# Reshaping a minibinder against D-aminoacyl-tRNA deacylase

A proline, its rigid ring set in a loop just beyond a β-strand, marked one end of this site on bacterial D-aminoacyl-tRNA deacylase. The starting design, a 63-residue minibinder, laid its helix against that ring and paired its first strand with the target's strand.

Target sequence: MRITLQRVSKAICYVDNEIVGKIENGLLIFVGFATNDAFEILPLAVRKCLELRIFNDENDKMNKSVLDIQGSVLVISQFTLYANCKRGRRPDFTQSASPEKAKELYEEFVHLFKQNNINVQTGIFAAKMQIELVNEGPVTINLEF

Starting binder: SIMTRITFIYKSKDKDLILEAALQDIKNQSEFGKIVSESMKYSKDDKGNTILTLVLEVEEELN

This is the structural model for those sequences.
Amino acid sequence: MRITLQRVSKAICYVDNEIVGKIENGLLIFVGFATNDAFEILPLAVRKCLELRIFNDENDKMNKSVLDIQGSVLVISQFTLYANCKRGRRPDFTQSASPEKAKELYEEFVHLFKQNNINVQTGIFAAKMQIELVNEGPVTINLEF
Amino acid sequence: SIMTRITFIYKSKDKDLILEAALQDIKNQSEFGKIVSESMKYSKDDKGNTILTLVLEVEEELN
Repeated sequence: MRITLQRVSKAICYVDNEIVGKIENGLLIFVGFATNDAFEILPLAVRKCLELRIFNDENDKMNKSVLDIQGSVLVISQFTLYANCKRGRRPDFTQSASPEKAKELYEEFVHLFKQNNINVQTGIFAAKMQIELVNEGPVTINLEF
Repeated sequence: SIMTRITFIYKSKDKDLILEAALQDIKNQSEFGKIVSESMKYSKDDKGNTILTLVLEVEEELN
């Protein structure tokens, strides 16, 4: 399971030129799932995203979580790991979960976020999406589980 | 395959910081899919910050 977190002042997901998810201050979360990912890791991943102290306090120190600032999360699925073709070899899709499994993991991941007192927005799984974000800082964190 | 367009907007007085962030985002997205196109554009706001707009088109395969 791989996650890219971005601290944002705004993030918007469009499908067919319509807004399907929009947040202001919070986290844009890109998530991808591997073939060996188990449902049991999802609570840990959600907790890590929600409790990570990357938001500034009154002294401009990153001491606050998205929960502390009452921010929002926008969760975007990236269910395929596509290897960089710089080496001229075929992309390795054996690390990515099947579309069916990735959808189940993604829906549970989103469900677990919604069990917290926070605004949760999403894209549409497997849709052609347009995403616009303003990275505040910039602050980008990669997590792997 | 699915085509996603992602527009990243960075703002800072430190141009090297936002370039480094954009390069990191290119690398991160290349691990999720094939980058079909990329563009970078610099501008400035009225407060003297440099604004970097990175647009990526990322192709993801369903297998």

All structures and binding effects here came from computer prediction, not from experiments. Each design was made from the best one so far, called the template, and compared with it.

## 1. Ala21→Glu and Glu60→Asp

The binder's Ala21 rested on the target's Pro138, and its Glu60 on the target's Gln78. Judged against the template, this design's predicted hold was far looser. No reliable pose emerged. A larger, charged residue may have crowded the proline, or the shorter aspartate may have fallen short.

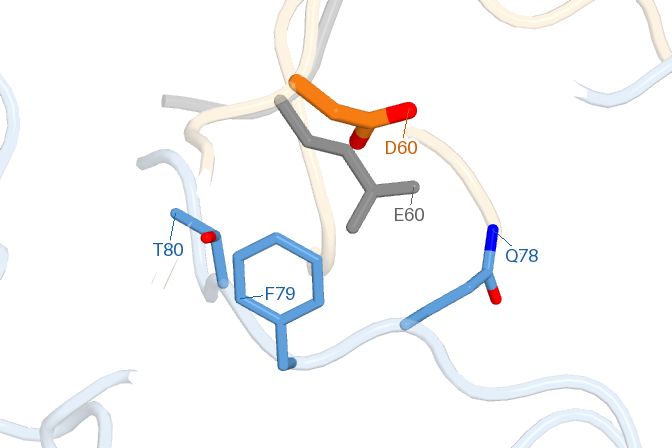
Glu60→Asp overlaid on the template's pose near Gln78, Phe79 and Thr80, with the old side chain gray, the new one orange and the target blue. The close-ups each come from a single predicted structure, whose polar contacts are dashed; the text counts only contacts that most of the models share.

## 2. Ile6→Met and Gly33→Met

Ile6 packed against the target's Phe30 and Ile131, while Gly33, in a binder loop, had no lasting contact. Swapped into the template, the pair severely impaired predicted binding. The binder could not be placed with confidence. Either the branched isoleucine's fit or the glycine's flexibility could have been missed.

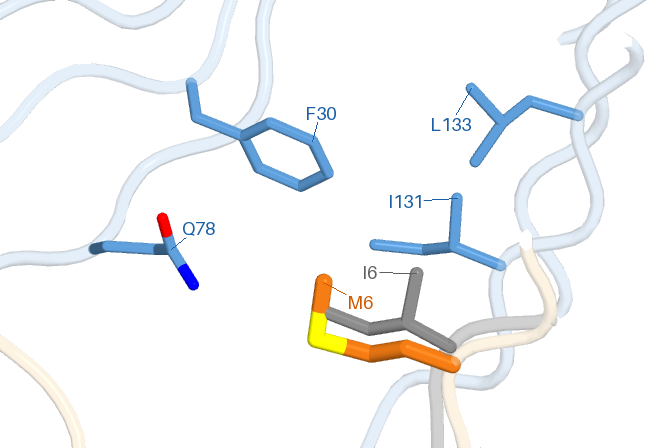
Ile6→Met overlaid on the template's pose, near the target's Phe30, Ile131 and Leu133.

## 3. Arg5→Phe

Arg5 paired through its backbone with the target's Met129 and Ile131, and both touched and hydrogen-bonded to the target's Gln130. The variant showed far better predicted binding and became the template.

Phenylalanine gave up the bond to Gln130 but kept the packing and strand pairing. Elsewhere, the binder's Tyr10 reached the target's Pro138, and its Gln24 left the target's Thr140. An uncharged, largely nonpolar side chain probably suited this surface better, perhaps because the target's positive Lys128 lay nearby.

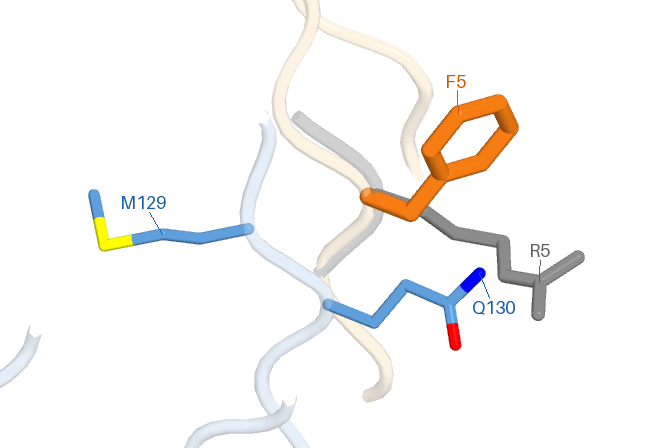
Arg5→Phe beside the target's Met129 and Gln130.

## 4. Ile9→Val

Ile9 lay against the target's Glu132 and Val134, with backbone bonds to its Leu133 and Asn135. This small trim weakened predicted binding. Valine kept everything but the Glu132 contact, suggesting that isoleucine's extra carbon supplied useful reach.

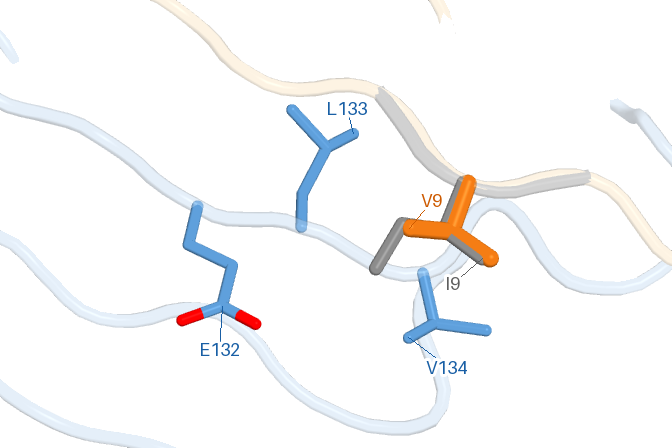
Ile9→Val beside the target's Glu132, Leu133 and Val134.

## 5. Ile9→Ser and Glu61→Pro

The same isoleucine changed along with Glu61, a loop residue that grazed the target's Phe79. Against the template, the modelled grip was much looser. Serine, like valine, kept the strand pairing and lost the target's Glu132, while the proline touched the target's Leu81. Lost nonpolar bulk is a plausible cause, though a stiffened loop may have contributed.

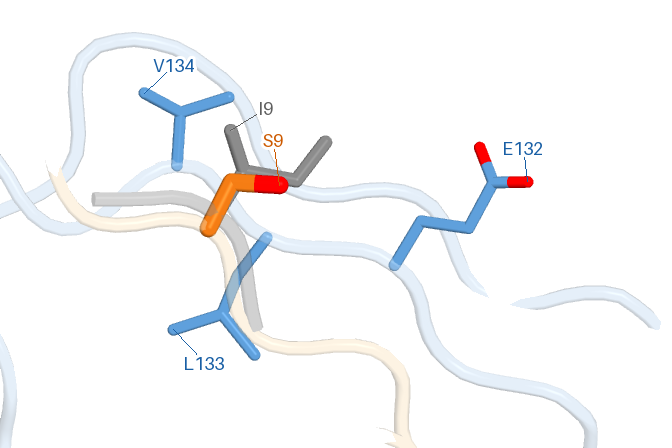
Ile9→Ser beside the target's Glu132, Leu133 and Val134.

## 6. Met3→Arg

Met3, in the binder's first strand, only brushed the target's Lys128 and Met129. Putting arginine there sharply impaired predicted binding. The contacts remained just as faint and did not explain the drop, though repulsion from that lysine is conceivable.

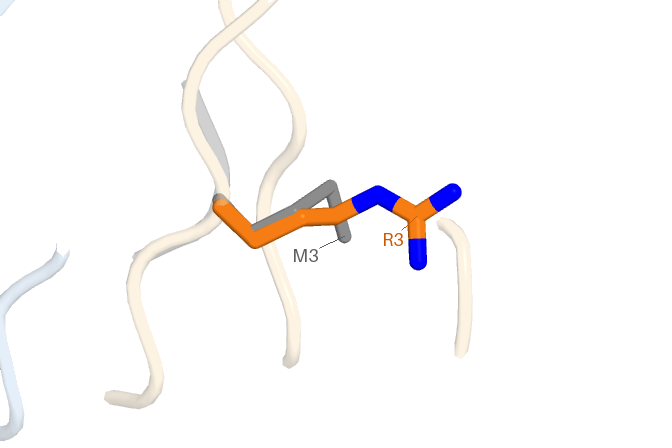
Met3→Arg, with no target residue near enough to draw.

## 7. Glu20→Lys and Glu60→Gln

Glu20, on the helix, had no persistent contact. Glu60, on the third strand, leaned on the target's Gln78 and bonded to the backbone of its Phe79. The variant showed better predicted binding, and both changes joined the template.

Lys20 also stayed clear of the target. Gln60 hydrogen-bonded to the target's Gln78 and packed along that residue, Phe79 and Thr80. A neutral amide, able to donate and accept hydrogen bonds, may suit this loop, but the charge reversal at position 20 could also have helped.

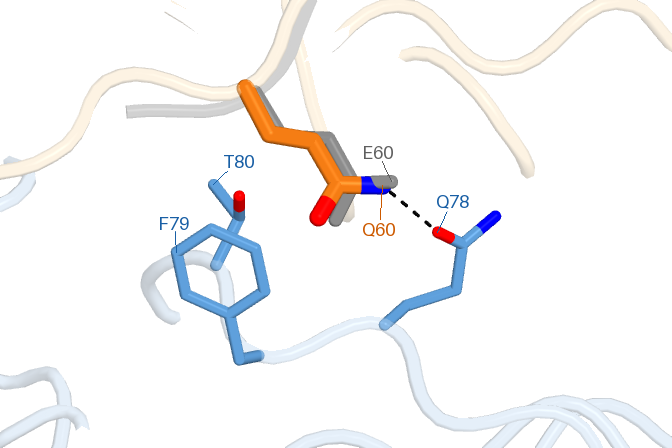
Glu60→Gln beside the target's Gln78, Phe79 and Thr80.

## 8. Phe8→Tyr and Leu62→Ile

Phe8 sat against the target's Gln6 and Leu133, and Leu62 against its Phe79. These changes hardly moved predicted binding, so the template stayed. Tyr8 kept only Leu133, Ile62 added the target's Pro99, and the binder's Gln60 slipped off the target's Thr80. Both replacements were probably similar enough to fill the old roles.

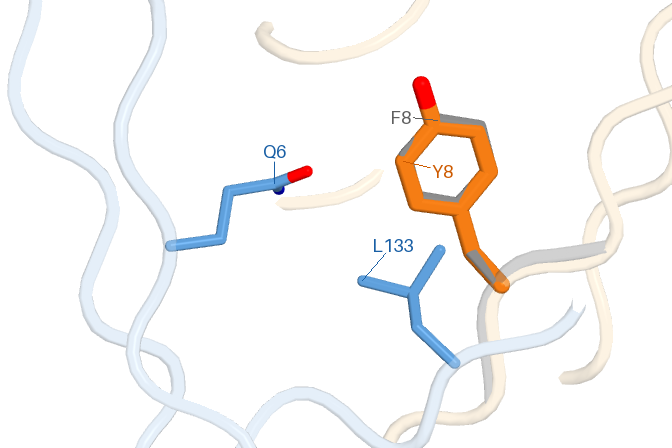
Phe8→Tyr beside the target's Gln6 and Leu133.

## 9. Leu17→Thr

Leu17 packed from the helix onto the target's Pro138. The variant's computed hold was neither firmer nor looser than the template's, and it was not kept. Threonine still met the proline, though the binder's Tyr10 no longer did, and the binder's Phe32 picked up the target's Gly32. A large hydrophobe seemed unnecessary here.

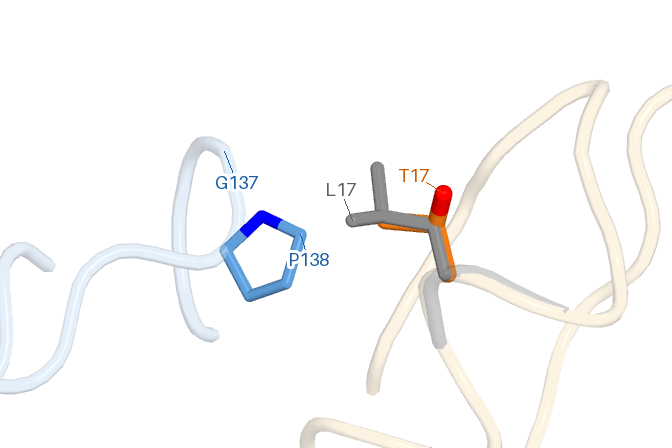
Leu17→Thr beside the target's Gly137 and Pro138.

## 10. Ile2→Glu and Gln60→Lys

Ile2 contacted the target's Phe79 and Ala126, while Gln60 held the target's Gln78–Thr80 stretch. Introduced together, the changes badly impaired predicted binding. Glu2 merely skimmed the target's Ala126 and Lys128. Lys60 kept Phe79 and bonded to the backbone of the target's Ser77, but abandoned Gln78 and Thr80. Either charge may have been unwelcome around the nonpolar Phe79.

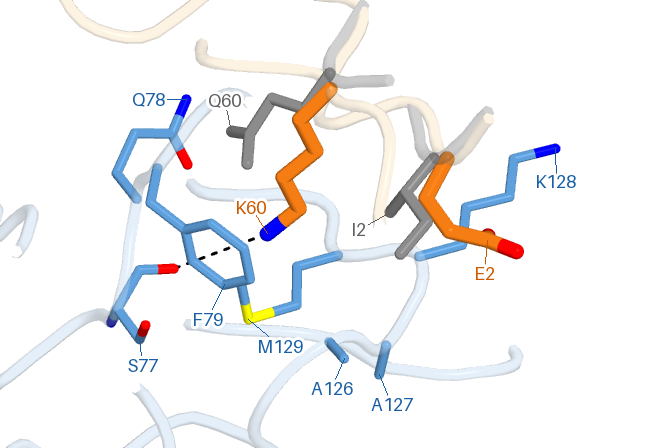
Ile2→Glu and Gln60→Lys near the target's Ser77–Phe79 and Ala126–Met129.

## 11. Phe5→Ile and Gln24→Asn

In the template, Phe5 covered the target's Lys128 and Gln130, and Gln24 grazed its Asn142. The variant showed essentially unchanged predicted binding and was set aside. Ile5 kept the strand pairing and Gln130 but lost Lys128, while Asn24 brushed the target's Thr140. Nonpolar character, more than a ring, seemed to count at position 5.

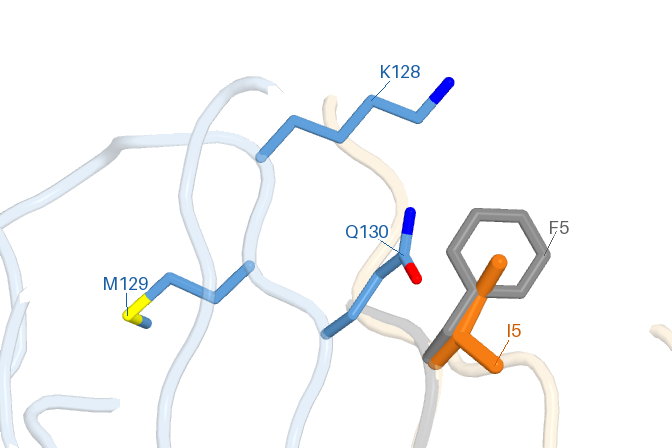
Phe5→Ile beside the target's Lys128, Met129 and Gln130.

## 12. Phe8→Tyr

This time the ring against the target's Gln6 and Leu133 changed alone. The added hydroxyl did little to predicted binding, and phenylalanine stayed. Tyrosine again touched only Leu133, suggesting that the Gln6 contact was dispensable when a ring remained.

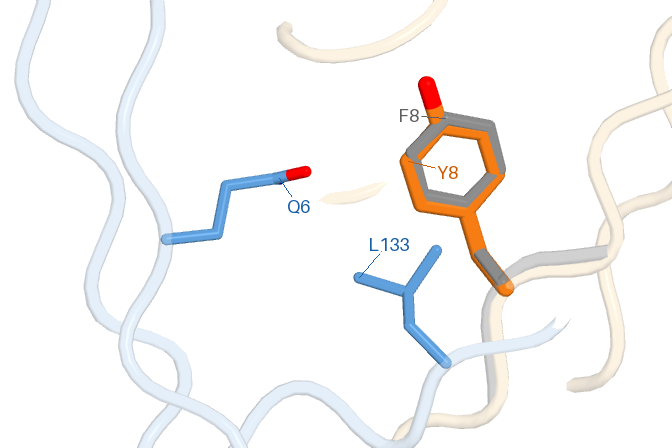
Phe8→Tyr as a single change, near the target's Gln6 and Leu133.

## 13. Phe8→Leu

Leucine then took that same place against the target's Gln6 and Leu133. Compared with the template, the predicted hold was far looser. No trustworthy pose was found. Since tyrosine was tolerated, the position probably needed a broad, flat ring, whether for the interface or the binder's own fold.

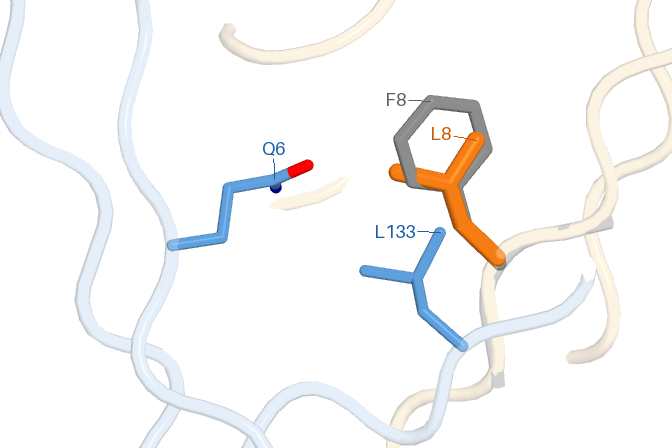
Phe8→Leu overlaid on the template's pose, near the target's Gln6 and Leu133.

## 14. Asn28→Asp and Gln29→Trp

On the helix, Asn28 touched the target's Thr4 and hydrogen-bonded to its Asn142, while Gln29 bonded to its Gln78. Swapping in this pair greatly impaired modelled binding.

Asp28 kept its bond but lost Thr4, and Trp29 traded its bond for packing on the target's Phe30 and Gln78. The binder's Ile6, Glu31 and Phe32 each lost some packing too. The bulky tryptophan may have wedged the surfaces apart, although the new charge could share the blame.

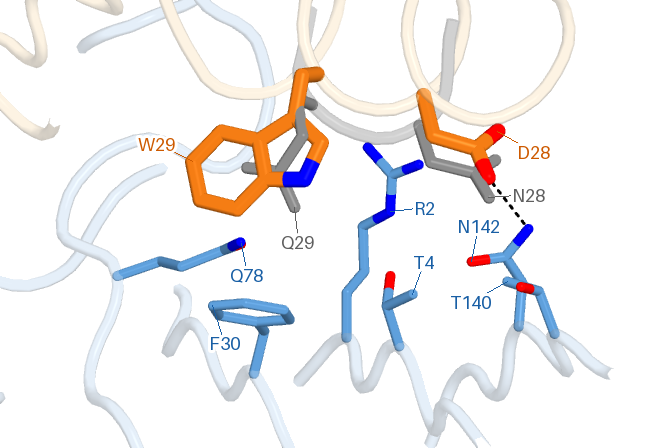
Asn28→Asp and Gln29→Trp near the target's Thr4, Phe30, Gln78 and Asn142.

## 15. Phe5→Tyr and Gln60→Glu

Phe5 lay over the target's Lys128 and Gln130, and Gln60 bonded to its Gln78 while packing along that loop. The variant showed poorer predicted binding. Tyr5 lost Lys128, and Glu60 lost the hydrogen bond and the target's Phe79. The binder's Glu31 and Phe32 also stopped packing on the target's Arg2. This fit a preference for an amide at position 60, without ruling out a cost from the hydroxyl.

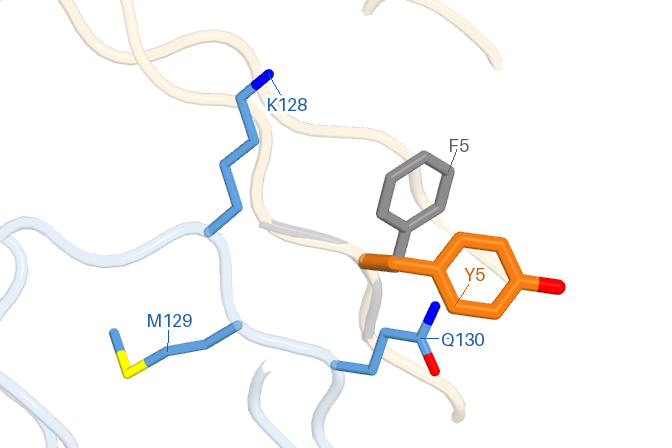
Phe5→Tyr beside the target's Lys128, Met129 and Gln130.

## 16. Glu31→Asp

Glu31, late in the helix, packed on the target's Arg2 and formed a salt bridge with it. Shortening it left predicted binding about the same, so the template was retained. Aspartate preserved both interactions and added a backbone bond to the target's Tyr82. Either acid could apparently reach the arginine.

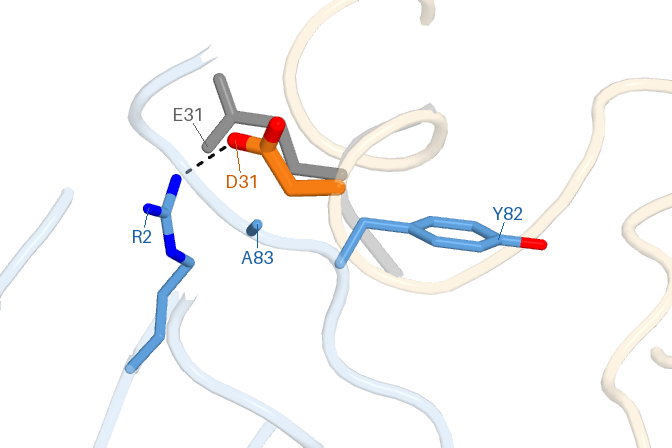
Glu31→Asp near the target's Arg2, Tyr82 and Ala83.

## 17. Gln60→Tyr

Gln60 lay along the target's Gln78, Phe79 and Thr80, hydrogen-bonding to the first. Judged against the template, the tyrosine variant's expected hold was much looser. It produced no dependable pose. The rigid ring was probably too bulky for a spot that had accommodated a slender amide.

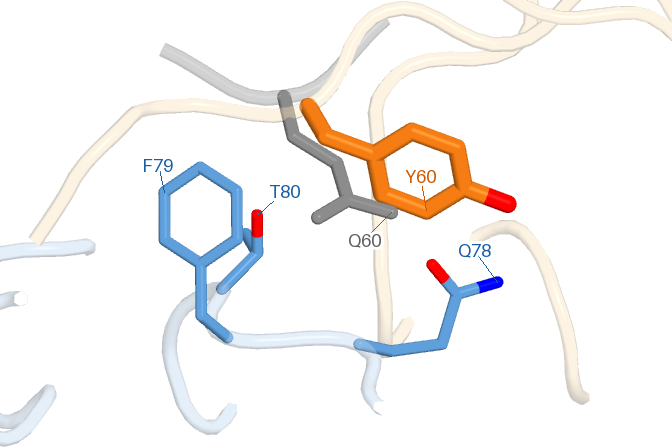
Gln60→Tyr overlaid on the template's pose, near the target's Gln78, Phe79 and Thr80.

## 18. Ala21→Leu

Ala21 set its methyl group against the target's Pro138. Placed in the template, leucine severely impaired predicted binding. As in the design carrying glutamate here, the pose was left uncertain. The helix likely ran too close to the proline to admit a large side chain, charged or not.

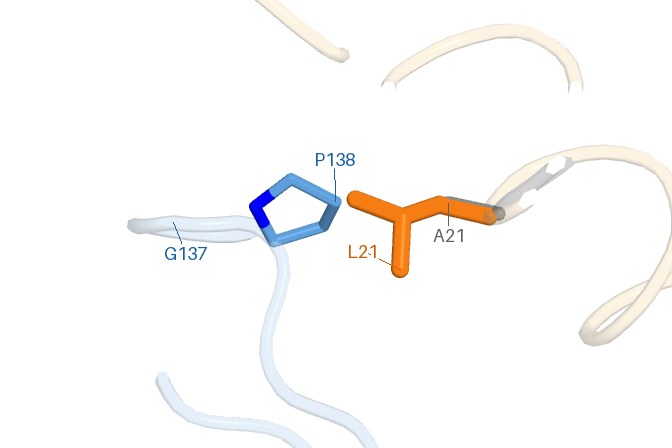
Ala21→Leu overlaid on the template's pose, near the target's Gly137 and Pro138.

## 19. Gln24→Leu and Phe32→His

Gln24 grazed the target's Asn142. Phe32 packed on the target's Arg2, Phe30 and Gln78, with a backbone bond to its Thr80. The variant showed roughly unchanged predicted binding and was not adopted.

Leu24 settled on the target's Thr140. His32 kept Gln78 and bonded to the target's Thr80 and Phe79 backbone, but left Arg2 and Phe30. Other contacts shifted in both directions, and the polar bonds may have offset the lost packing.

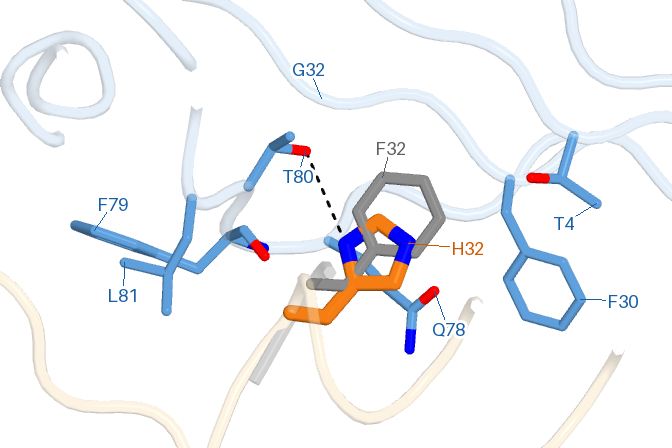
Phe32→His near the target's Phe30 and Gln78–Leu81.

## What this target wants

The best design was number 7, carrying Arg5→Phe, Glu20→Lys and Glu60→Gln. It had a confidently modelled interface and far better predicted binding than the start.

Final binder: SIMTFITFIYKSKDKDLILKAALQDIKNQSEFGKIVSESMKYSKDDKGNTILTLVLEVEQELN

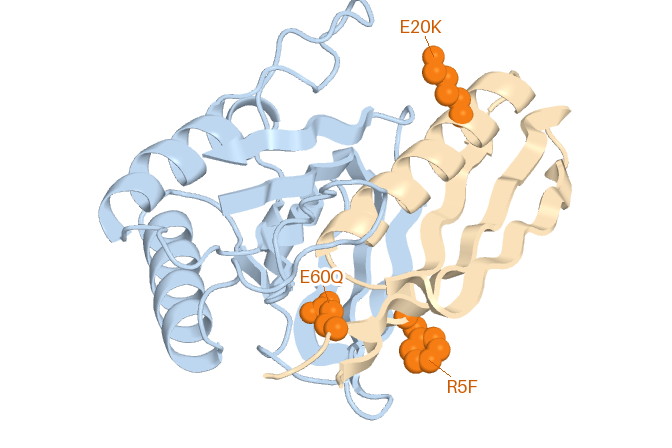
The final complex, with the target pale blue, the binder pale orange and the changed side chains as orange spheres.

The predictions favored a first strand paired backbone to backbone, through binder positions 5, 7 and 9, with the target's Met129–Asn135. Along it they favored a hydrophobe at 5, an aromatic ring at 8 and isoleucine at 9. Ile2 and Ile6 also made nonpolar contacts, though neither was tested alone.

On the helix, the models preferred a small alanine at 21, facing the target's Pro138. Asn28 and Gln29 supplied hydrogen bonds, and either acid at 31 met the target's Arg2. Positions 17, 24 and 32 tolerated the changes tried. At 60, beside the target's Gln78 loop, the best predictions came with glutamine, accompanied by Lys20.

The predictions argued against arginine at 3 or 5, leucine at 8, a shorter side chain at 9, and bulk at 21 or 60. Less certainly, because the changes came in pairs, they also disfavored charge at 2 or 60 and tryptophan at 29.